A phenylalanine, flanked on its strand by a glutamate and a lysine, marks this site on an MD-2-related lipid-recognition domain-containing protein from the firefly Photinus pyralis. The starting design is a 67-residue minibinder. Every structure and binding effect here is a computed estimate, plausible but never measured.

Target sequence: MSESVQNGYSFVHERCDVSDVNDNLVKNFTYKCVKVNPNRLYLNFSFISNGRIINDRDGQISVSSGFFRGNQYRKGPVEFKMPYCEGMNRKEFDIPNLLKDSNVQCPILKGVFYYGCNIEPNATNFPPFIPEGRWKLIIKFIVGSETAFSVNWYAKVVYPLPVTL

Starting binder: DDDDDEEVTYDVNGISFIVPKRYRSIVEEALREFEELKKRGNPDAAFLYFLSLVLVAIFRAEEAEDR

A model of the two together, with the target as the first chain:
């Protein structure tokens, strides 16, 4: 028994997609988002690196969000960024496990075919408290000042026990 | 989507944390608590908790504005 999730909420997955693909940095970007059920959603993707070698000097990961309000996703209040290679190894986001079936690495080499398989979000490495509601999580992969692509994950944060205010 | 507010950036455990300036007091208070959590030896857990404190406080402030 293990332990239960430390977080008091769970995710109800809605969908995922990829946007803002930059042909100068990646070629033949393809992806498929597979929703097995509301509790299981994963992403497969592939591309050929078309730009320069990407390391921590100019590669970054940006995390931002949208919150659904007024029939649309509104820009969330915070963004955080970290160097690409450092971010790939941070345990608090469970990145090594997330990428275990992938050949994505640091550095990203020019002309190489990269893929990610079975990329599935893990709630145990998210903040312990997230406001209830529908969220869009936006993960941007940045080279210099340009976005190479964005992964967007849409989920509802729900608290299984009623929270009386 | 292109800038309702000027933004301020904090370095939080090697992470660049970016927020509209109007929420500086919320963030700075959460940073004080983050420093206490770091002293207890798990800075990765402290960042996630810090992020929760900021998100919850900002959402409550935005709800109050919308009343």
């Amino acid at each position: 028994m293990s332990e239960s999730v430390q977080n008091g909420y769970s995710f109800v997955h809605e969908r995922c997609d990829v946007s803002d693909v930059n042909d100068n940095l990646v070629k033949n970007f393809t992806y498929k988002c597979v929703k097995v059920n509301p509790n299981r959603l994963y992403l497969n993707f592939s591309f050929i690196s078309n730009g320069r070698i990407i390391n921590d000097r100019d590669g970054q990961i940006s995390v931002s969000s949208g919150f659904f309000r007024g029939n649309q996703y509104r820009k969330g209040p915070v963004e955080f960024k970290m160097p690409y290679c450092e971010g790939m190894n941070r345990k608090e986001f469970d990145i090594p496990n997330l990428l275990k079936d992938s050949n994505v690495q640091c550095p990203i080499l020019k002309g190489v075919f990269y893929y990610g398989c079975n990329i599935e979000p893990n709630a145990t490495n998210f903040p312990p408290f997230i406001p209830e509601g529908r969220w869009k999580l936006i993960i941007k992969f940045i080279v210099g000042s340009e976005t190479a692509f964005s992964v967007n994950w849409y989920a509802k944060v729900v608290y299984p026990l009623p929270v009386t205010l | 989507d292109d800038d309702d507010d000027e933004e301020v950036t904090y370095d939080v455990n090697g992470i660049s944390f970016i927020v509209p300036k109007r929420y500086r007091s919320i963030v700075e208070e959460a940073l004080r608590e983050f420093e206490e959590l770091k002293k207890r030896g798990n800075p990765d857990a402290a960042f996630l908790y810090f992020l929760s404190l900021v998100l919850v406080a900002i959402f409550r402030a935005e709800e109050a504005e919308d009343r």

The binder's second strand pairs with the target through backbone hydrogen bonds to Glu79 and Lys81, on either side of that phenylalanine, Phe80. The binder's second helix lies across Phe80 and the target loop around Pro127. Each round mutates the running best, initially the starting design.

## Round 1: Four helix positions

Binder Leu51 rests against target Phe80 and Pro127, and Ile58 against target Pro77, while Val54 and Leu55 only graze the site. What happens with Leu51→Ala, Val54→Ala, Leu55→Ile and Ile58→Gly together?

Result: The design ranks far lower and is dropped. Ala51 keeps its partners and Ile55 reaches target Pro127, but Gly58 hardly meets Pro77. Lost hydrophobic bulk and a helix-loosening glycine are plausible causes, though no mutation is isolated.

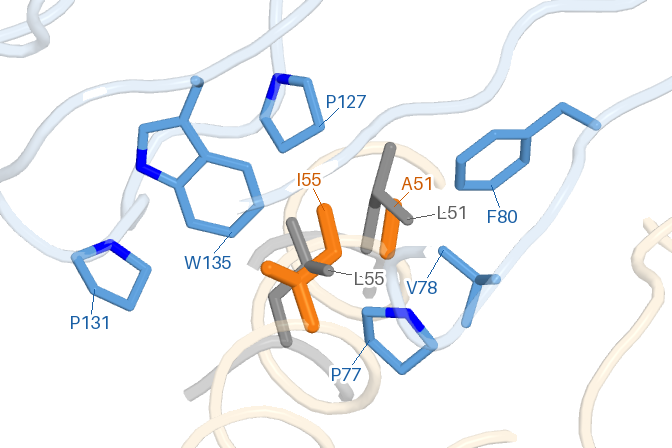
Leu55→Ile and Leu51→Ala near target Phe80 and Pro127, with old side chains gray, new ones orange and target residues blue. Each close-up shows one of several predicted models, with close polar atoms joined by dashes; the text goes by what most predictions agree on, which may be fewer bonds.

## Round 2: Position 49

Binder Tyr49 brushes target Pro128 and Phe129. What does Tyr49→Ile do?

Result: Predicted affinity is essentially unchanged, and Tyr49 stays. Isoleucine only skims Pro128, so the ring probably contributes little here.

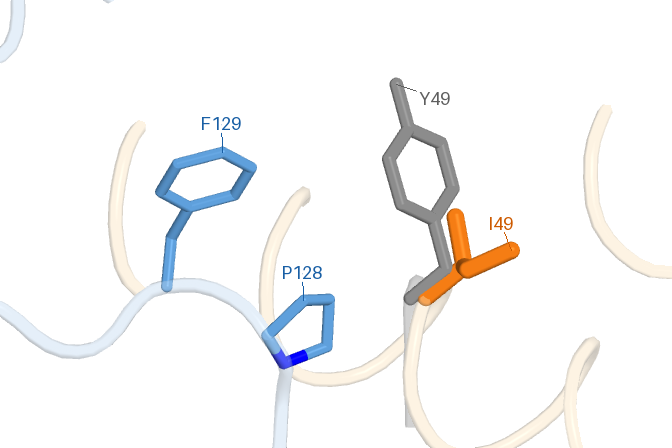
Tyr49→Ile beside target Pro128 and Phe129.

## Round 3: Position 59

Binder Phe59 lies against target Phe67, Pro77, Pro131 and Trp135. How does the more polar ring of Phe59→His fare?

Result: The two rank about level, so Phe59 remains. Histidine retains Phe67 and Pro131, suggesting that a smaller flat ring is enough.

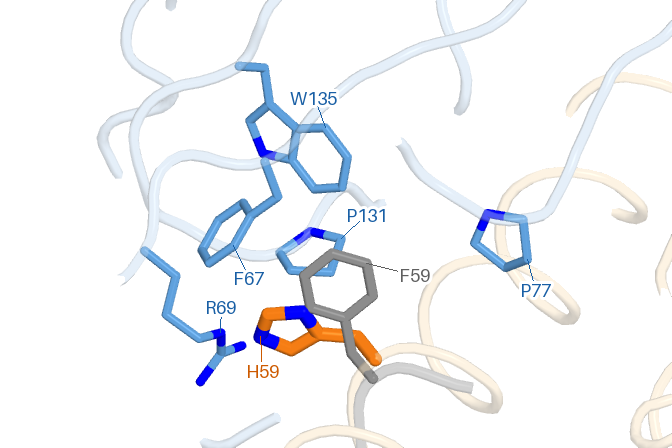
Phe59→His among target Phe67, Pro77, Pro131 and Trp135.

## Round 4: Charges and a larger ring

Binder Asp1 has no lasting target contact, Tyr49 and Leu55 touch lightly, and Glu62 forms a salt bridge with target Arg69. What follows from Asp1→Lys, Tyr49→Trp, Leu55→Lys and Glu62→Gln?

Result: Predicted affinity decreases sharply, and the set is discarded. Trp49 meets target Pro128, and Lys55 hydrogen-bonds to target Ser65 while lying against Ile130 and Trp135. Gln62 gives up the salt bridge. That loss, or a charge placed among hydrophobic groups, may outweigh the gains.

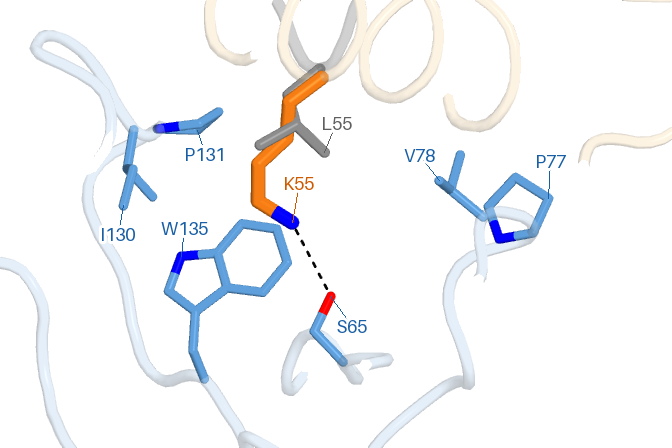
Leu55→Lys near target Ser65, Ile130 and Trp135.

## Round 5: Position 19

Binder Val19, on the pairing strand, makes glancing contact with target Pro77 and Val78. What comes of Val19→Leu?

Result: The mutation is predicted to impair binding and is not kept. Leucine loses Val78, and binder Phe59 slips off Pro77. Valine, branched next to the backbone, may suit the strand better.

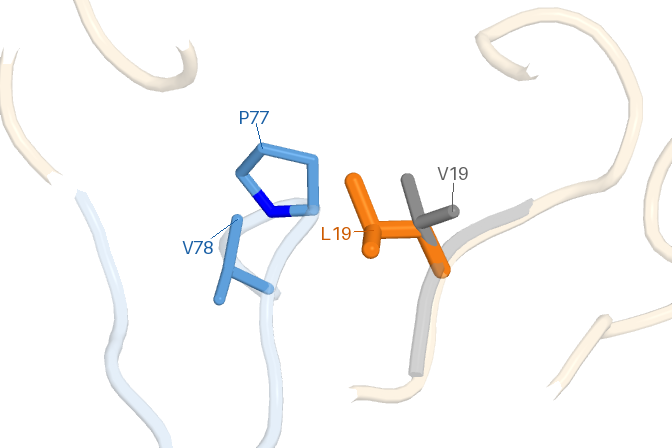
Val19→Leu beside target Pro77 and Val78.

## Round 6: Position 17

On the same strand, binder Phe17 leans on target Val78. What is the effect of Phe17→Ile?

Result: This design ranks higher and becomes the running best. Ile17 contacts target Phe80, while binder Ile15 gains target Met82 and Glu92, and Val19 settles against Val78. A compact, strand-favoring side chain probably lets the strands fit more closely, although some contacts elsewhere, including binder Glu7's salt bridge, disappear.

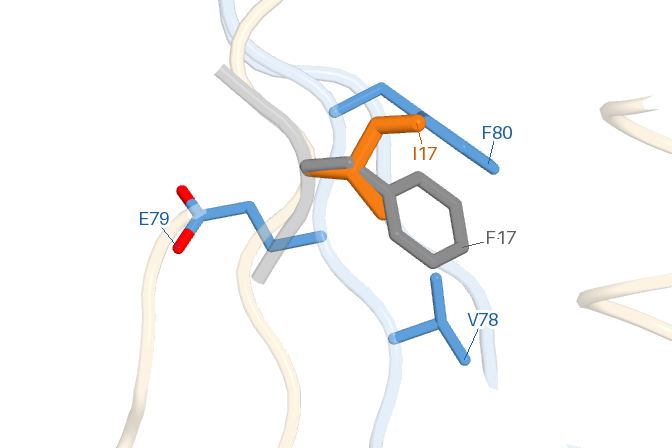
Phe17→Ile facing target Val78, Glu79 and Phe80.

## Round 7: Position 15

Binder Ile15 now sits among target Phe80, Met82, Arg90 and Glu92. How does Ile15→Tyr compare?

Result: It is predicted to bind worse, so Ile15 stays. Tyrosine keeps those neighbors and adds a hydrogen bond to Glu92. However, binder Asp44 loses its salt bridge with target Lys91 and lies near the like-charged Glu92, so the rigid ring may disturb its surroundings.

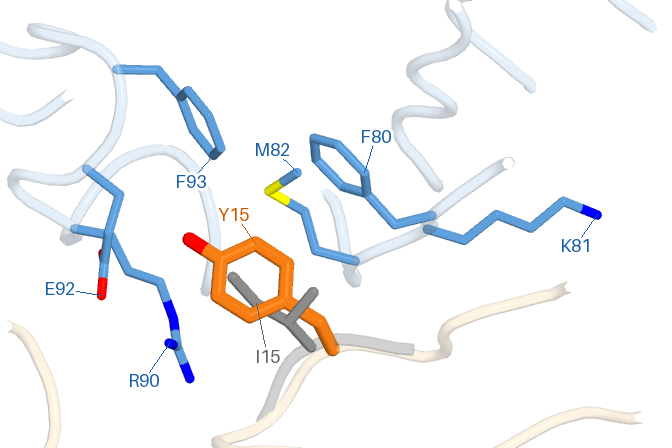
Ile15→Tyr among target Phe80, Met82, Arg90 and Glu92.

## Round 8: Position 59 with Ile17 present

In the running best, binder Phe59 touches target Phe67, Pro131 and Trp135. What does Phe59→His do in this setting?

Result: The ranking hardly moves, and phenylalanine is retained. Histidine reaches the same residues, which likely explains the tie.

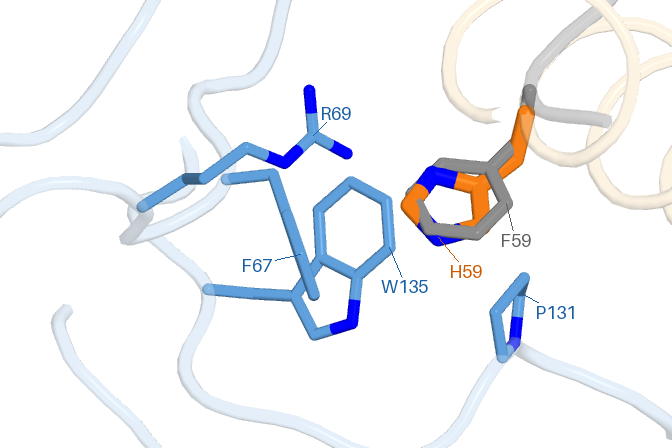
Phe59→His near target Phe67, Pro131 and Trp135.

## Round 9: Side-chain size at 17

Binder Ile17 presses against target Phe80. Ile17→Val keeps the branching but removes a carbon; how does it fare?

Result: Predicted affinity decreases, and Ile17 stays. Valine only grazes target Val78, Glu79 and Phe80, and binder Ile15 loses target Met82. This position seems to need an intermediate size, with valine too short and phenylalanine fitting less well.

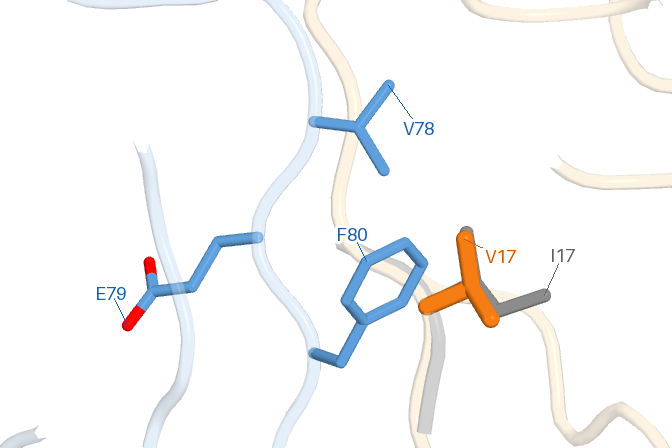
Ile17→Val facing target Val78, Glu79 and Phe80.

## Round 10: Strand and helix together

Binder Ile15 contacts target Phe80, Met82, Arg90 and Glu92, and Pro20 contacts target Pro77. Binder Leu53 skims target Phe129, while Leu55 meets target Val78, Phe80 and Pro127. What about Ile15→Met, Pro20→Leu, Leu53→Met and Leu55→Ile?

Result: The combination is predicted to improve binding, and all four mutations carry forward in the new running best. Met15 trades Arg90 for target Phe93, Ile55 keeps Phe80 and Pro127, and Leu20 and Met53 make no persistent contact. Binder Glu7 regains its salt bridge with target Lys75. Flexible methionine may fit well between the aromatic rings, but the credit cannot be divided.

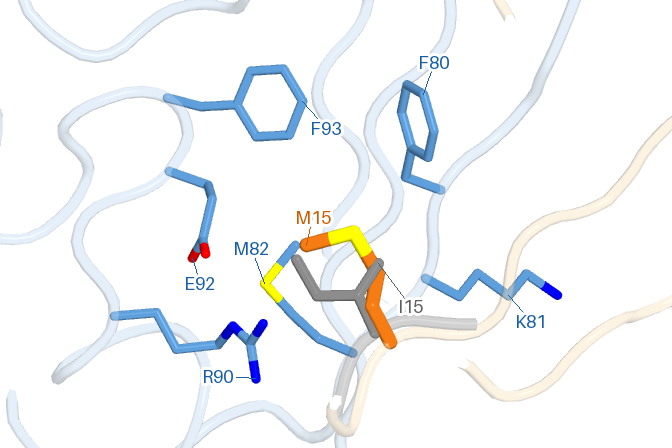
Ile15→Met among target Phe80, Met82, Glu92 and Phe93.

## Round 11: Position 48

Binder Leu48, in the second helix, lies alongside target Glu92. What does Leu48→Pro bring?

Result: Binding is predicted to be much worse, and the mutation is rejected. Pro48 only brushes target Phe126, Pro127 and Pro128, and binder Tyr49 loses target Phe129. Lacking a backbone amide hydrogen, proline probably distorts the helix.

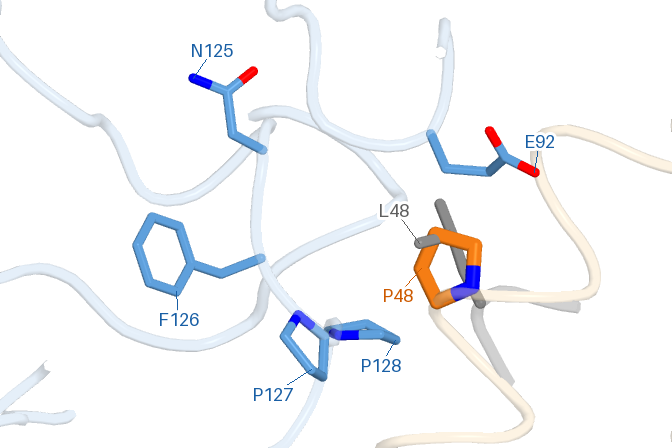
Leu48→Pro near target Glu92, Phe126, Pro127 and Pro128.

## Round 12: Position 47

Binder Phe47 also rests on target Glu92. What happens with Phe47→Val?

Result: The variant ranks lower, leaving Phe47 in place. Valine still touches Glu92, but binder Ile55 loses target Phe80 and Val54 loses target Val78. The larger ring may help seat the helix, and valine is also a poorer helix former.

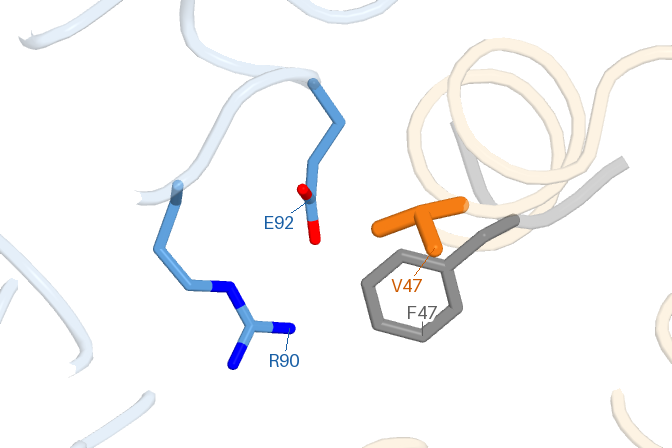
Phe47→Val beside target Arg90 and Glu92.

## Round 13: Basic residues along the helix

Binder Phe47 touches target Glu92, Tyr49 target Phe129, and Ile58 target Pro77. Binder Ser52 nestles against target Pro128 and Phe129, hydrogen-bonding to the latter's backbone. How do Phe47→Ile, Tyr49→Lys, Ser52→Lys and Ile58→Arg fare together?

Result: They are predicted to impair binding severely, and none is kept. The binder shifts on the target. Ile47 and Arg58 keep their partners, Lys49 has none, and Lys52 meets target Pro127 without serine's hydrogen bond. Long, charged side chains probably suit this nonpolar loop poorly, though the mutations are not separated.

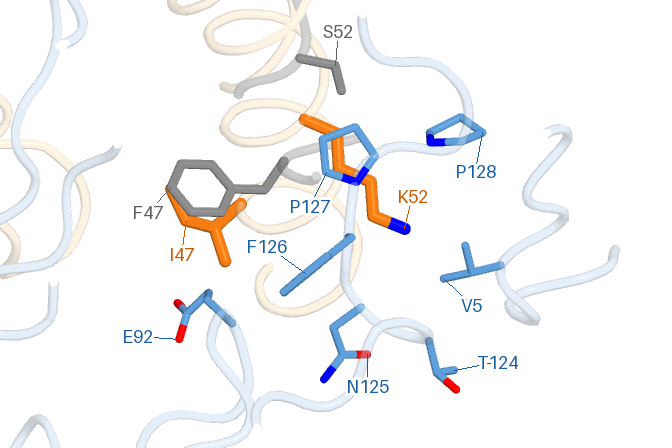
Ser52→Lys and Phe47→Ile near target Glu92, Pro127 and Pro128.

## Round 14: Position 59 with Met15 present

Binder Phe59 still contacts target Phe67, Pro131 and Trp135. How does Phe59→His compare after the round 10 mutations?

Result: Predicted affinity holds steady, and Phe59 stays. Histidine preserves these contacts, so the patch appears to accept either ring.

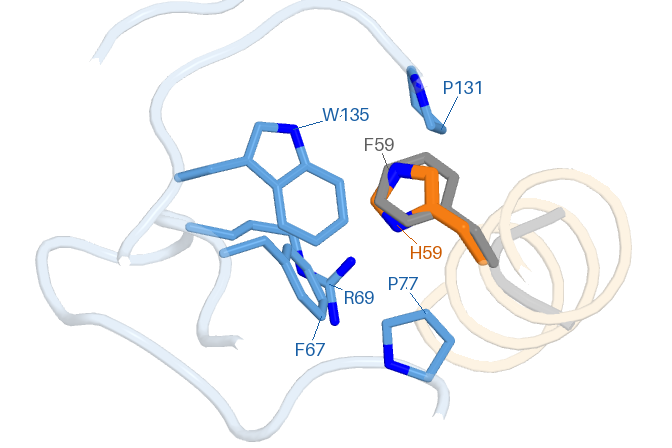
Phe59→His with target Phe67, Arg69, Pro131 and Trp135.

## Round 15: Loop, strand and helix

Binder Asn13 makes a backbone hydrogen bond to target Arg90. Binder Ile17 touches target Phe80, Leu48 target Glu92, and Val56 target Phe129 and Pro131. What follows from Asn13→Ala, Ile17→Val, Leu48→Phe and Val56→Arg?

Result: The design ranks lower and is set aside. Ala13 keeps the hydrogen bond, and Phe48 adds target Phe93, Asn125, Phe126 and Pro127. Arg56 loses Pro131, and Val17 scarcely reaches Phe80. Since Ile17→Val alone ranks lower in round 9, it is a likely contributor, and the effect of Phe48 remains unknown.

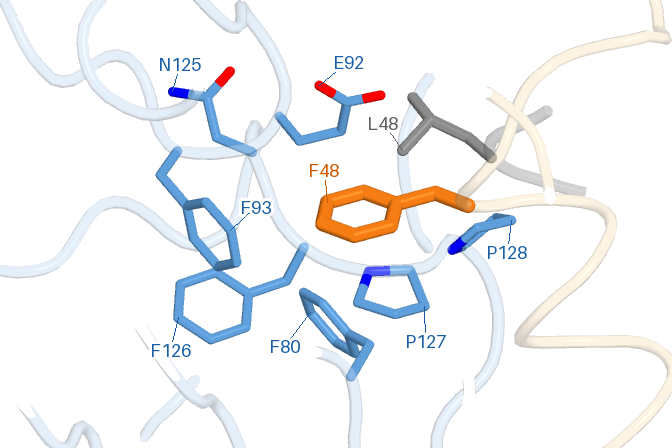
Leu48→Phe among target Glu92, Phe93, Asn125, Phe126 and Pro127.

## Round 16: Around target Phe80

Binder Met15 contacts target Phe80, Met82, Glu92 and Phe93. Binder Leu51 and Ile55 both cover target Phe80 and Pro127, while Asn42 has no stable contact. What do Met15→Ile, Asn42→Tyr, Leu51→Asn and Ile55→Asn do?

Result: Predicted affinity decreases steeply, so the running best stands. Ile15 loses Met82 and Phe93, and Tyr42 stays clear of the target. Asn51 keeps its neighbors, but Asn55 only skims target Pro77 and Val78. Polar amides on a hydrophobic surface are a likely cost, though neither is tested alone.

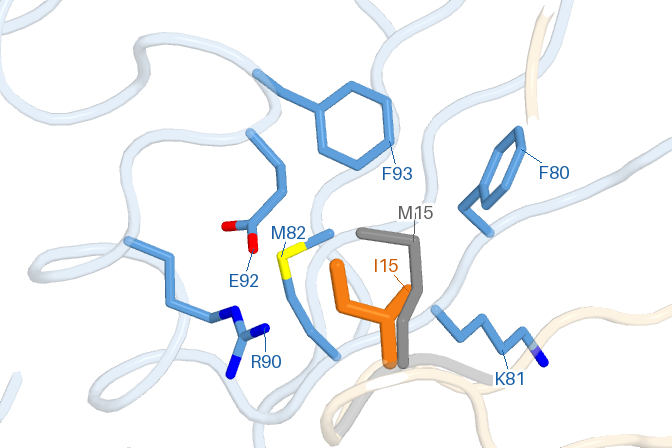
Met15→Ile near target Phe80, Met82, Arg90 and Phe93.

## Round 17: Position 63

Binder Glu63 makes only faint contact with target Arg69. What is the effect of Glu63→Ala?

Result: The ranking is about the same, and Glu63 is retained. Alanine's contact is similarly faint, suggesting that this charge adds little.

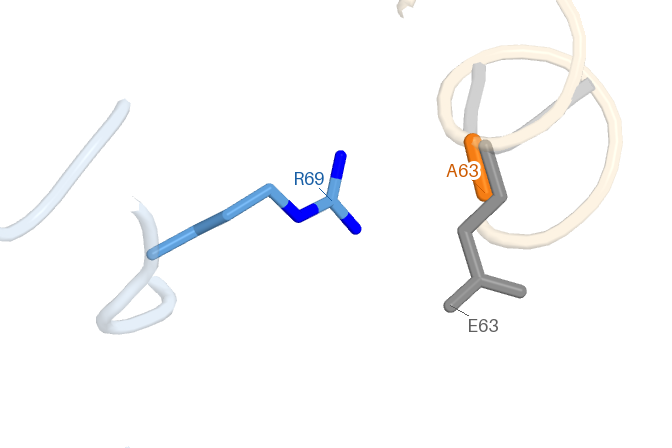
Glu63→Ala beside target Arg69.

## What this target wants

The overall best is the round 10 design, which carries Ile15→Met, Phe17→Ile, Pro20→Leu, Leu53→Met and Leu55→Ile. It ranks higher than the start, and its interface is predicted with confidence.

Final binder: DDDDDEEVTYDVNGMSIIVLKRYRSIVEEALREFEELKKRGNPDAAFLYFLSMVIVAIFRAEEAEDR

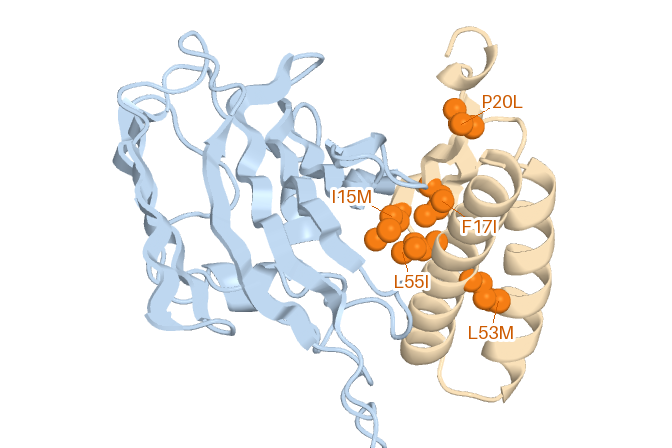
The whole final complex, with the target pale blue, the binder pale orange and side chains that differ from the start as orange spheres.

The predictions favor a binder strand that pairs with target Glu79 and Lys81 through residues 18 and 16, with well-fitted hydrophobic side chains alongside. Isoleucine at 17, against target Phe80, has the clearest support, outranking both phenylalanine and valine. Valine is preferred to leucine at 19. At 15, methionine belongs to the best combination, while tyrosine is disfavored despite its added hydrogen bond.

On the helix, the predictions favor phenylalanine over valine at 47 and no proline at 48. Grouped mutations suggest, less firmly, keeping Leu51 and Ile55 over target Phe80 and Pro127, nonpolar residues at 56 and 58, and the small Ser52 bonded to the backbone of target Phe129. Position 59 takes phenylalanine or histidine, and 49 and 63 tolerate the single substitutions tried.

Charge appears best placed at the rim, where binder Glu7, Asp44 and Asp66 pair with target Lys75, Lys91 and Arg69. Designs that shrink the helix's hydrophobic face, or fill it with polar or charged side chains, are predicted to bind much worse.